Mutational analysis of a nanobody designed against a secreted protein from Mycobacteriaceae

The target was a secreted protein from Mycobacteriaceae, with the sequence: MRARFAAVRVCDVLRRIVTGLALGAAMLTTAGVASAQPPFDVNALPPVNPQPFAGTEGAWYSFGVPGGVTCVMDRQTGSYGCNGPLPGAPGGANVVTGWAGGPPGFGHADGPMYGATAEPLPLPPNTRMSFRTVSCGTDGVVTSCLNTLDRSGFVISPAGSYAF

The starting nanobody, numbered sequentially along its chain, was: EVQLVESGGGVVQPGGSLRLSCAASGFIPDPKSSSWVRQAPGKGPEWVSWISYDGSSKFYADSVKGRFTISRDNSKNTLYLQMNSLRPEDTALYYCARDRRSFPRPPPEYSSQGTLVTVSS

Predicted structure:
């Protein structure tokens, strides 16, 4: 059963059922999988004024997050992503991207991703950057972005980086 | 007015190769960073690859890394995508796009009509 999530409103019920039924070989019961969410609710964080994070061209919001990682949000299309050290990312990726209506993907850049030629302005801890359906926030250690359109997103943390 | 024209798409068997080209027509004052983006039927766009304006930096999605190679020839205002070891999941409409300095945008301004790549036996 790949009830990975039809689940809209039945999240809580499905989590409990999956815990009881999906006993497979993995410790996928409730430990990591059913609760594979950031340790904080990004959309519960107070938003920042995005204007200081718009670059000189104004096409993106660009901001720094912990670990030497730069994140951007495209102001016209809703695409978003981060580039930098991504601990534990699939394939050792150093880029993670998403866009409205699509799941995030990981990839590799072999040099600097242009667009942030200066040090990015840091996103203050315990705040969120939001534009349209996308929000990104950090608690000072873990960073997560969430697209509420399809509830996809990603997490960047010292414990591991992953998409959901 | 600037127009982008792709070529090199077509039907190929799994394991085969194709080379996509994207030539700009019209006046383009300066080189820009450029991308290849693909969209399979019924799916959202996927950023396949990106190259900086001078070719010094490149990006590849994990799904294509090691199989695809982006390059450019600024003297011809042409962007290339060499696609090797093609798989059925590479079947998509491929677009080129310009003027991206950071992460990709879904289909795009200064984008092309796309060229269809079909990988099937």

All structures and statements about binding below are predictions from modelled interfaces, not measurements.

The first round tested W50Y in the nanobody, which was expected to reduce affinity sharply relative to the starting template. Trp50 had rested against target Met113, whereas the tyrosine variant could not be placed reliably. The broad indole ring probably covered the methionine better than a smaller phenol could.

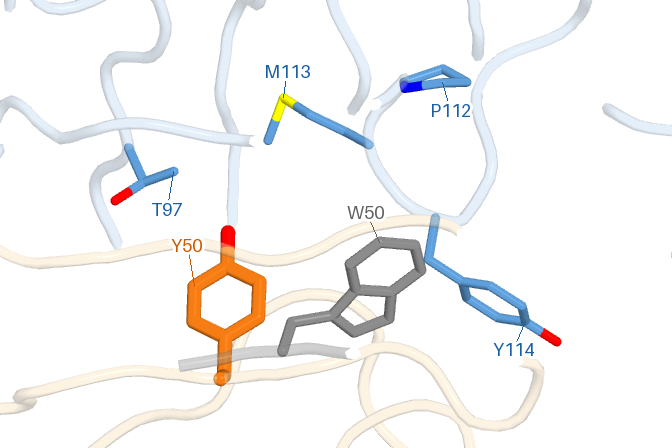
W50Y, with the old side chain in gray, the new in orange, and target Thr97, Pro112, Met113 and Tyr114 in blue. The close-ups each come from a single predicted structure, whose polar contacts are dashed; the discussion ignores those that don't recur across predictions.

W50I, in the second round, was also expected to hurt greatly. With the contact between tryptophan and target Met113 removed, no dependable binding mode emerged. Since isoleucine is nonpolar too, hydrophobicity alone seemed insufficient, and Trp50 was retained.

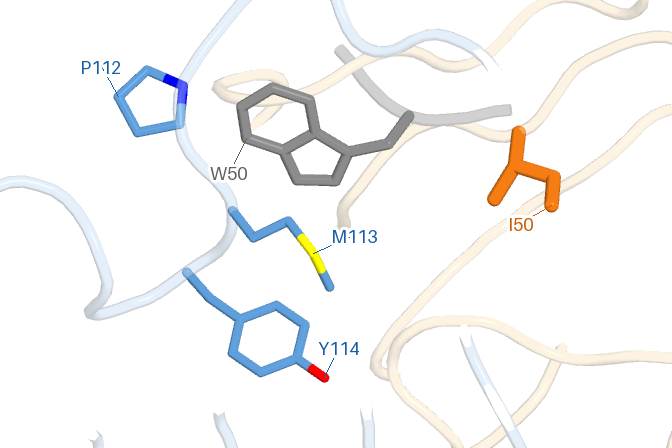
W50I beside target Pro112, Met113 and Tyr114.

Round three introduced S102I, which was expected to reduce affinity. Ser102 had only grazed target Trp60, Met113 and Gly115, and the variant's placement was uncertain. A branched side chain may have crowded this spot, although such light contacts did not establish a cause.

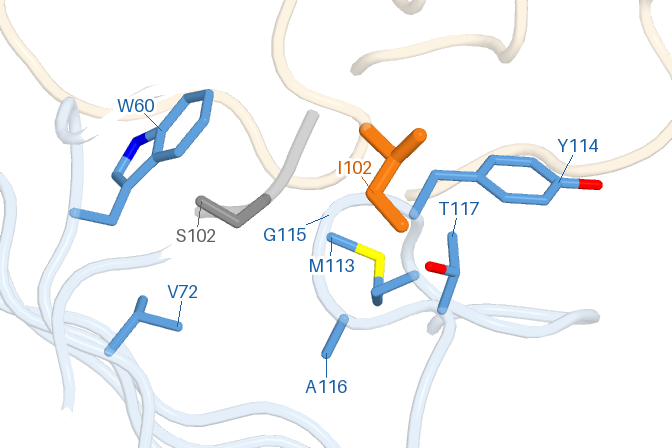
S102I laid onto the template's pose, near target Trp60, Met113, Tyr114 and Gly115.

In round four, S56V was expected to hurt. Ser56 had no consistent partner on the target, and the valine variant lacked a well-defined pose, so the contacts left the result unexplained. The starting design remained the template.

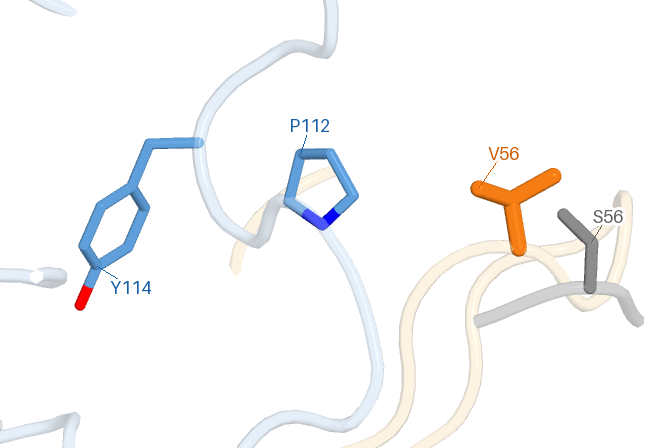
S56V with target Pro112 and Tyr114.

The fifth mutation, P106F, was expected to enhance affinity substantially. Like the proline, the new phenylalanine lay against target Trp99, but its backbone also formed hydrogen bonds to target Thr77 and Ser79. The nanobody shifted, bringing its Pro107 against Thr77. Replacing proline frees a backbone amide and relaxes the loop, which may have combined with aromatic packing to produce the gain. This variant became the template.

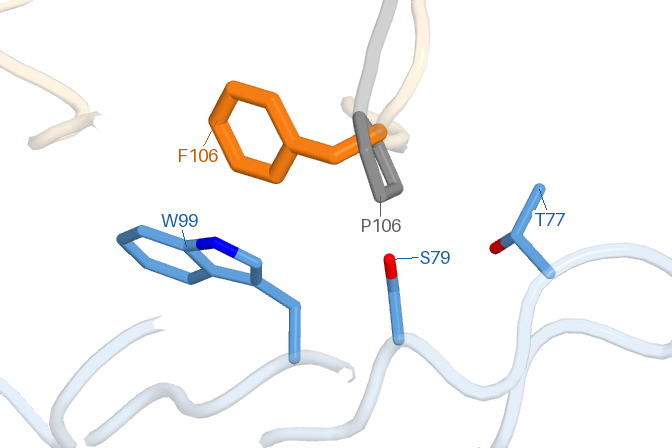
P106F with target Thr77, Ser79 and Trp99.

S57N followed in round six and was expected to help. Ser57 had merely brushed target Asp110, Gly111 and Pro112, whereas Asn57 hydrogen-bonded to their backbone and packed against Gly111. The longer amide side chain apparently reached polar groups that serine could not. Although the pose moved and nanobody Lys58 lost a hydrogen bond to Asp110, their main-chain pairing persisted. The mutation was carried forward.

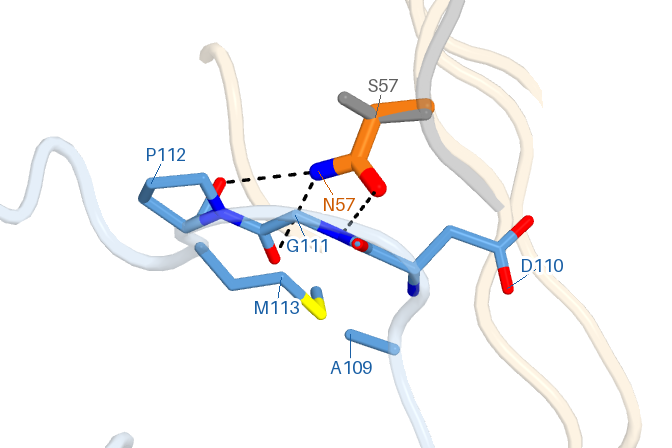
S57N alongside the target stretch from Ala109 to Met113.

Round seven tested K58E, which was expected to hurt badly. Lys58 had paired with target Asp110 through the backbone, and the variant had no reliable pose. Glutamate could in principle make the same bond, so repulsion from the acidic aspartate was a plausible cause.

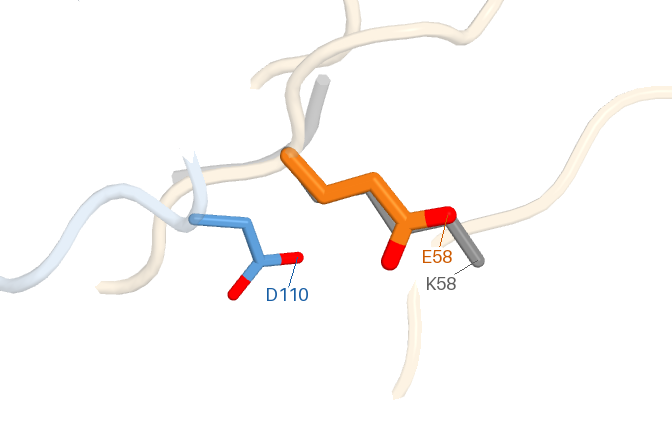
K58E laid onto the template's pose, beside target Asp110.

With F103V, in round eight, affinity was expected to stay about the same. Valine preserved the phenylalanine's contacts with target Val72 and Tyr114 and added Trp60, while nanobody Arg101 gained packing against target Gln76. This hydrophobic patch did not seem to require a ring. The template kept Phe103.

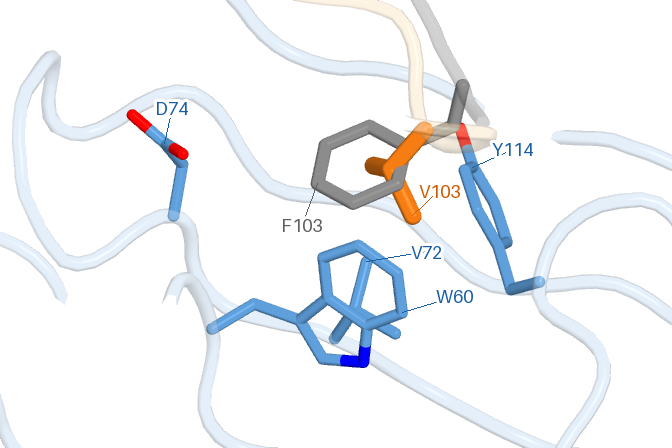
F103V among target Trp60, Val72, Asp74 and Tyr114.

R105Y, the ninth mutation, was expected to reduce affinity greatly. Arg105 had lain along target Asp74 and Thr77 and hydrogen-bonded to Gln76, but no convincing complex was obtained with tyrosine. A flexible, positively charged side chain probably suited this polar, acidic patch better than a neutral ring.

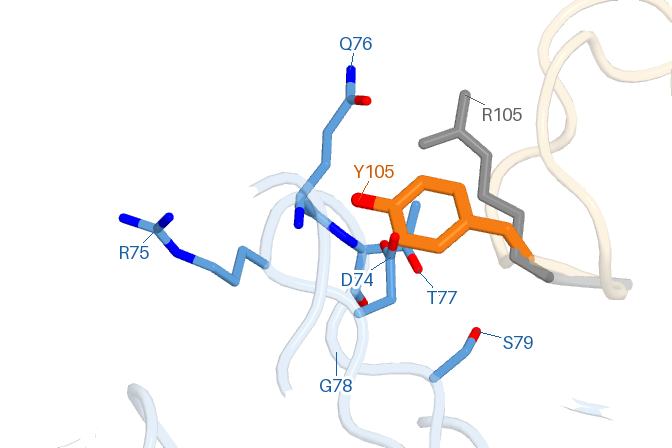
R105Y laid onto the template's pose, near target Asp74, Gln76 and Thr77.

Round ten examined F103M, which was expected to make little difference. In a shifted pose, methionine kept the contact with target Tyr114 and exchanged Val72 for Trp60. The site again appeared tolerant of different nonpolar shapes, and the template was unchanged.

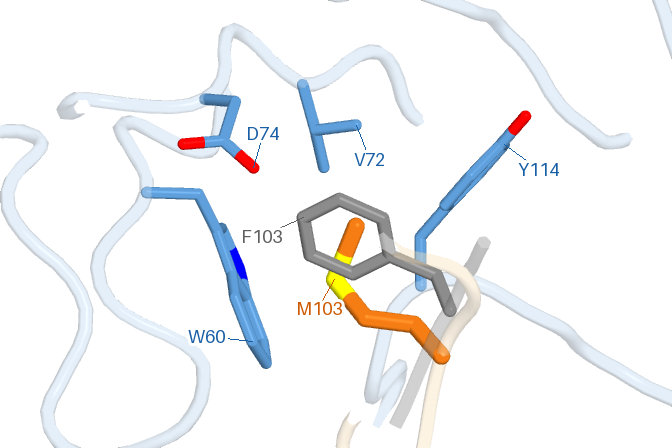
F103M among target Trp60, Val72, Asp74 and Tyr114.

In round eleven, P104V was expected to hurt severely. Pro104 had only skimmed target Met113, and valine found no lasting contact as the nanobody moved. So small a loss hardly explained the outcome, suggesting that the proline ring mattered for the shape of the loop.

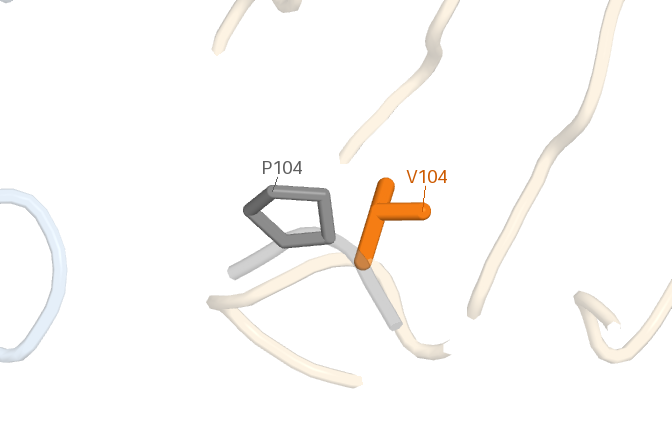
P104V with the template laid onto the variant's pose and no target residue close enough to draw.

The twelfth round introduced P107T, which was expected to reduce affinity markedly. Pro107 had sat against target Thr77, whereas the threonine variant could not be positioned with confidence. Both this packing and the backbone restraint of proline may have been important.

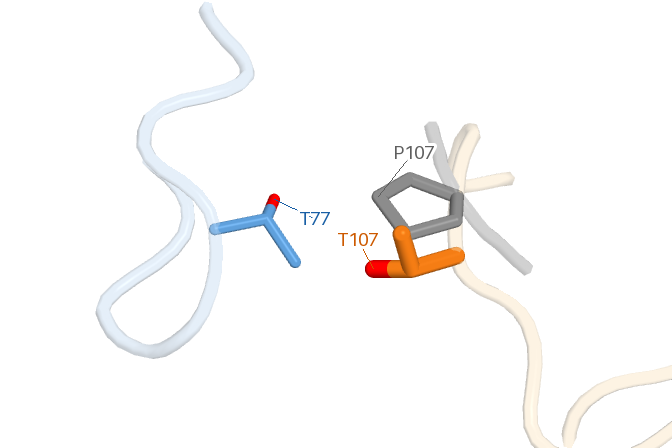
P107T beside target Thr77.

P107L, in round thirteen, was likewise expected to hurt greatly. Leucine maintained the contact with target Thr77, but the pose changed, and nanobody Arg101 lost its packing against target Trp60, its salt bridge to Asp74 and its hydrogen bond to Gln76. Taken with the threonine result, this suggested that Pro107 organized the loop for other residues, and it stayed in the template.

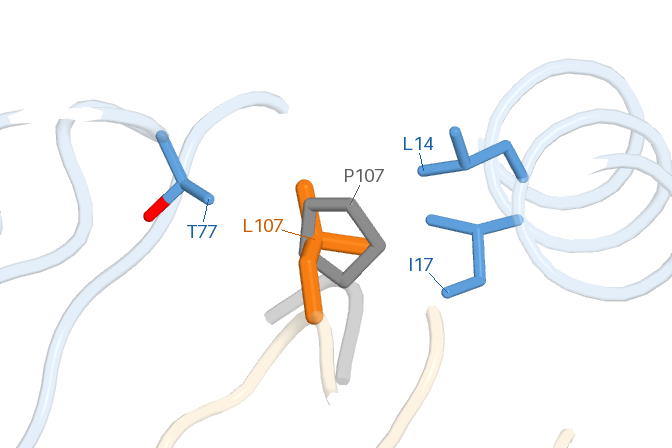
P107L with the template laid onto the variant's pose, showing target Leu14, Ile17 and Thr77.

Round fourteen tested F106S, and a large reduction in affinity was expected. Nanobody Phe106 had packed against target Trp99 and bonded through its backbone to Ser79, whereas serine only grazed target Asp74. In the altered pose, nanobody Arg101 lost its salt bridge to Asp74, and nanobody Arg105 left target Gln76 and Thr77 while gaining Thr97. The ring thus appeared to anchor the surrounding loop.

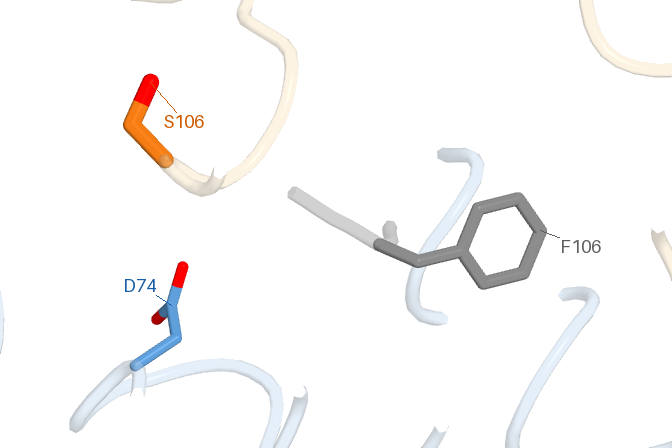
F106S with the template laid onto the variant's pose, showing target Asp74.

F103Y came in round fifteen and was expected to enhance affinity. Tyrosine retained the packing against target Val72 and Tyr114, extended it to Trp60 and Asp74, and hydrogen-bonded to Asp74. Nanobody Pro104 also gained contact with Tyr114. Because valine and methionine had reached Trp60 without benefit, the hydroxyl's bond to the aspartate was the likelier source of improvement. The mutation joined the template.

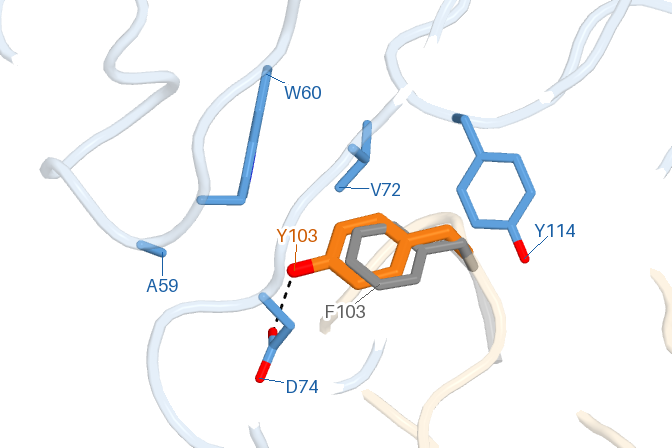
F103Y among target Ala59, Trp60, Val72, Asp74 and Tyr114.

In round sixteen, F106T was expected to hurt considerably. Threonine made only glancing contact with target Thr77 and Ser79, losing both the Trp99 packing and the backbone bond to Ser79. As with serine, a free backbone amide seemed inadequate without a large nonpolar side chain to seat it.

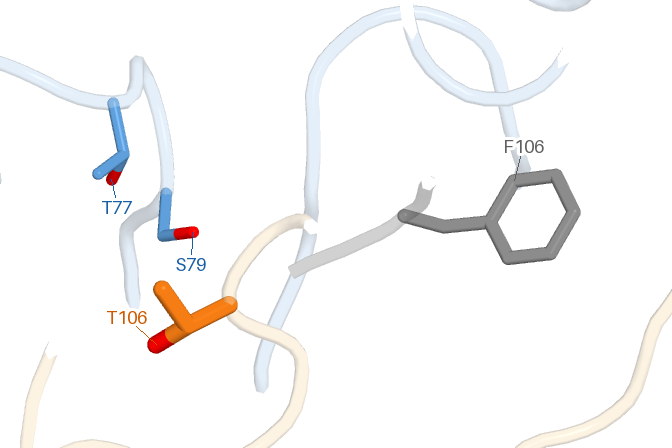
F106T with the template laid onto the variant's pose, showing target Thr77 and Ser79.

P104E, in round seventeen, was expected to reduce affinity steeply. Pro104 by then lay against target Met113 and Tyr114, and the glutamate variant gave no trustworthy pose. A charge may have been unwelcome there, but the similar result with valine pointed to lost loop rigidity as a shared cause.

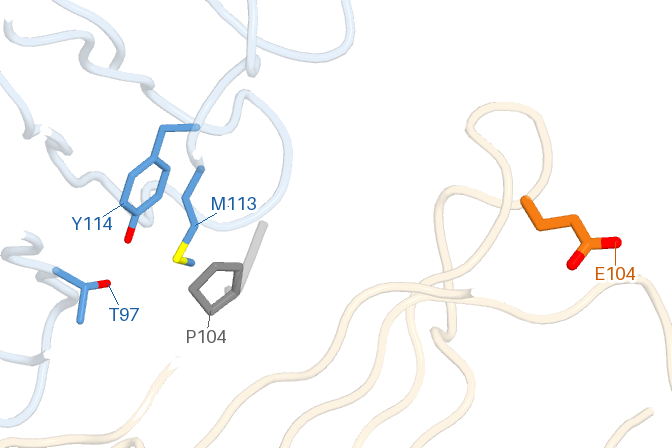
P104E laid onto the template's pose, near target Thr97, Met113 and Tyr114.

The best design overall carried S57N/F103Y/P106F, had a confidently modelled interface and was predicted to bind far better than the starting nanobody. Its sequence was: EVQLVESGGGVVQPGGSLRLSCAASGFIPDPKSSSWVRQAPGKGPEWVSWISYDGSNKFYADSVKGRFTISRDNSKNTLYLQMNSLRPEDTALYYCARDRRSYPRFPPEYSSQGTLVTVSS

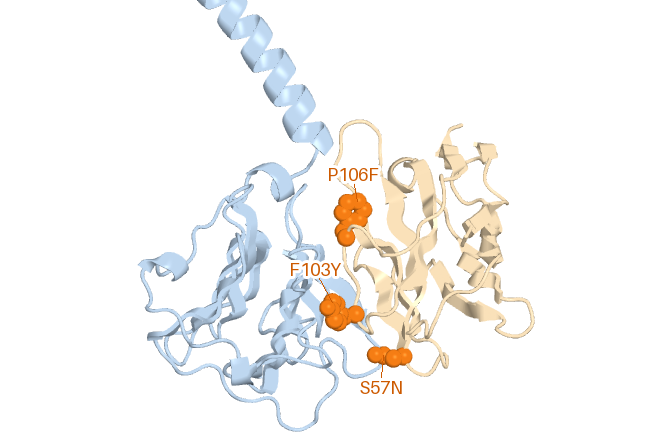
The final complex, with the target in pale blue, the nanobody in pale orange and the S57N/F103Y/P106F side chains as orange spheres.

Overall, the predictions favored a binder that engaged this target through two main regions. In the first, nanobody Trp50 covered target Met113, Asn57 offered an amide to the target backbone from Asp110 to Pro112, and Lys58 paired with Asp110. Several untested nanobody positions completed this surface: Trp47 met target Trp99, Phe59 packed around target Val95 and Met113, Lys65 contacted target His108, and Tyr60 and Asp62 made main-chain bonds to target His108 and Phe106, respectively.

In the second region, the nanobody loop from 101 to 107, the predictions favored arginines at 101 and 105 facing target Asp74 and Gln76, although only the latter was varied. Position 103 tolerated several nonpolar side chains but did best with tyrosine, which could both pack and hydrogen-bond. Position 106 did best with phenylalanine against target Trp99, supported by prolines at 104 and 107. The changes predicted to be worth avoiding were a smaller residue at 50, branched hydrophobic residues at 56 or 102, an acid at 58, tyrosine at 105, small polar residues at 106, and replacement of either supporting proline.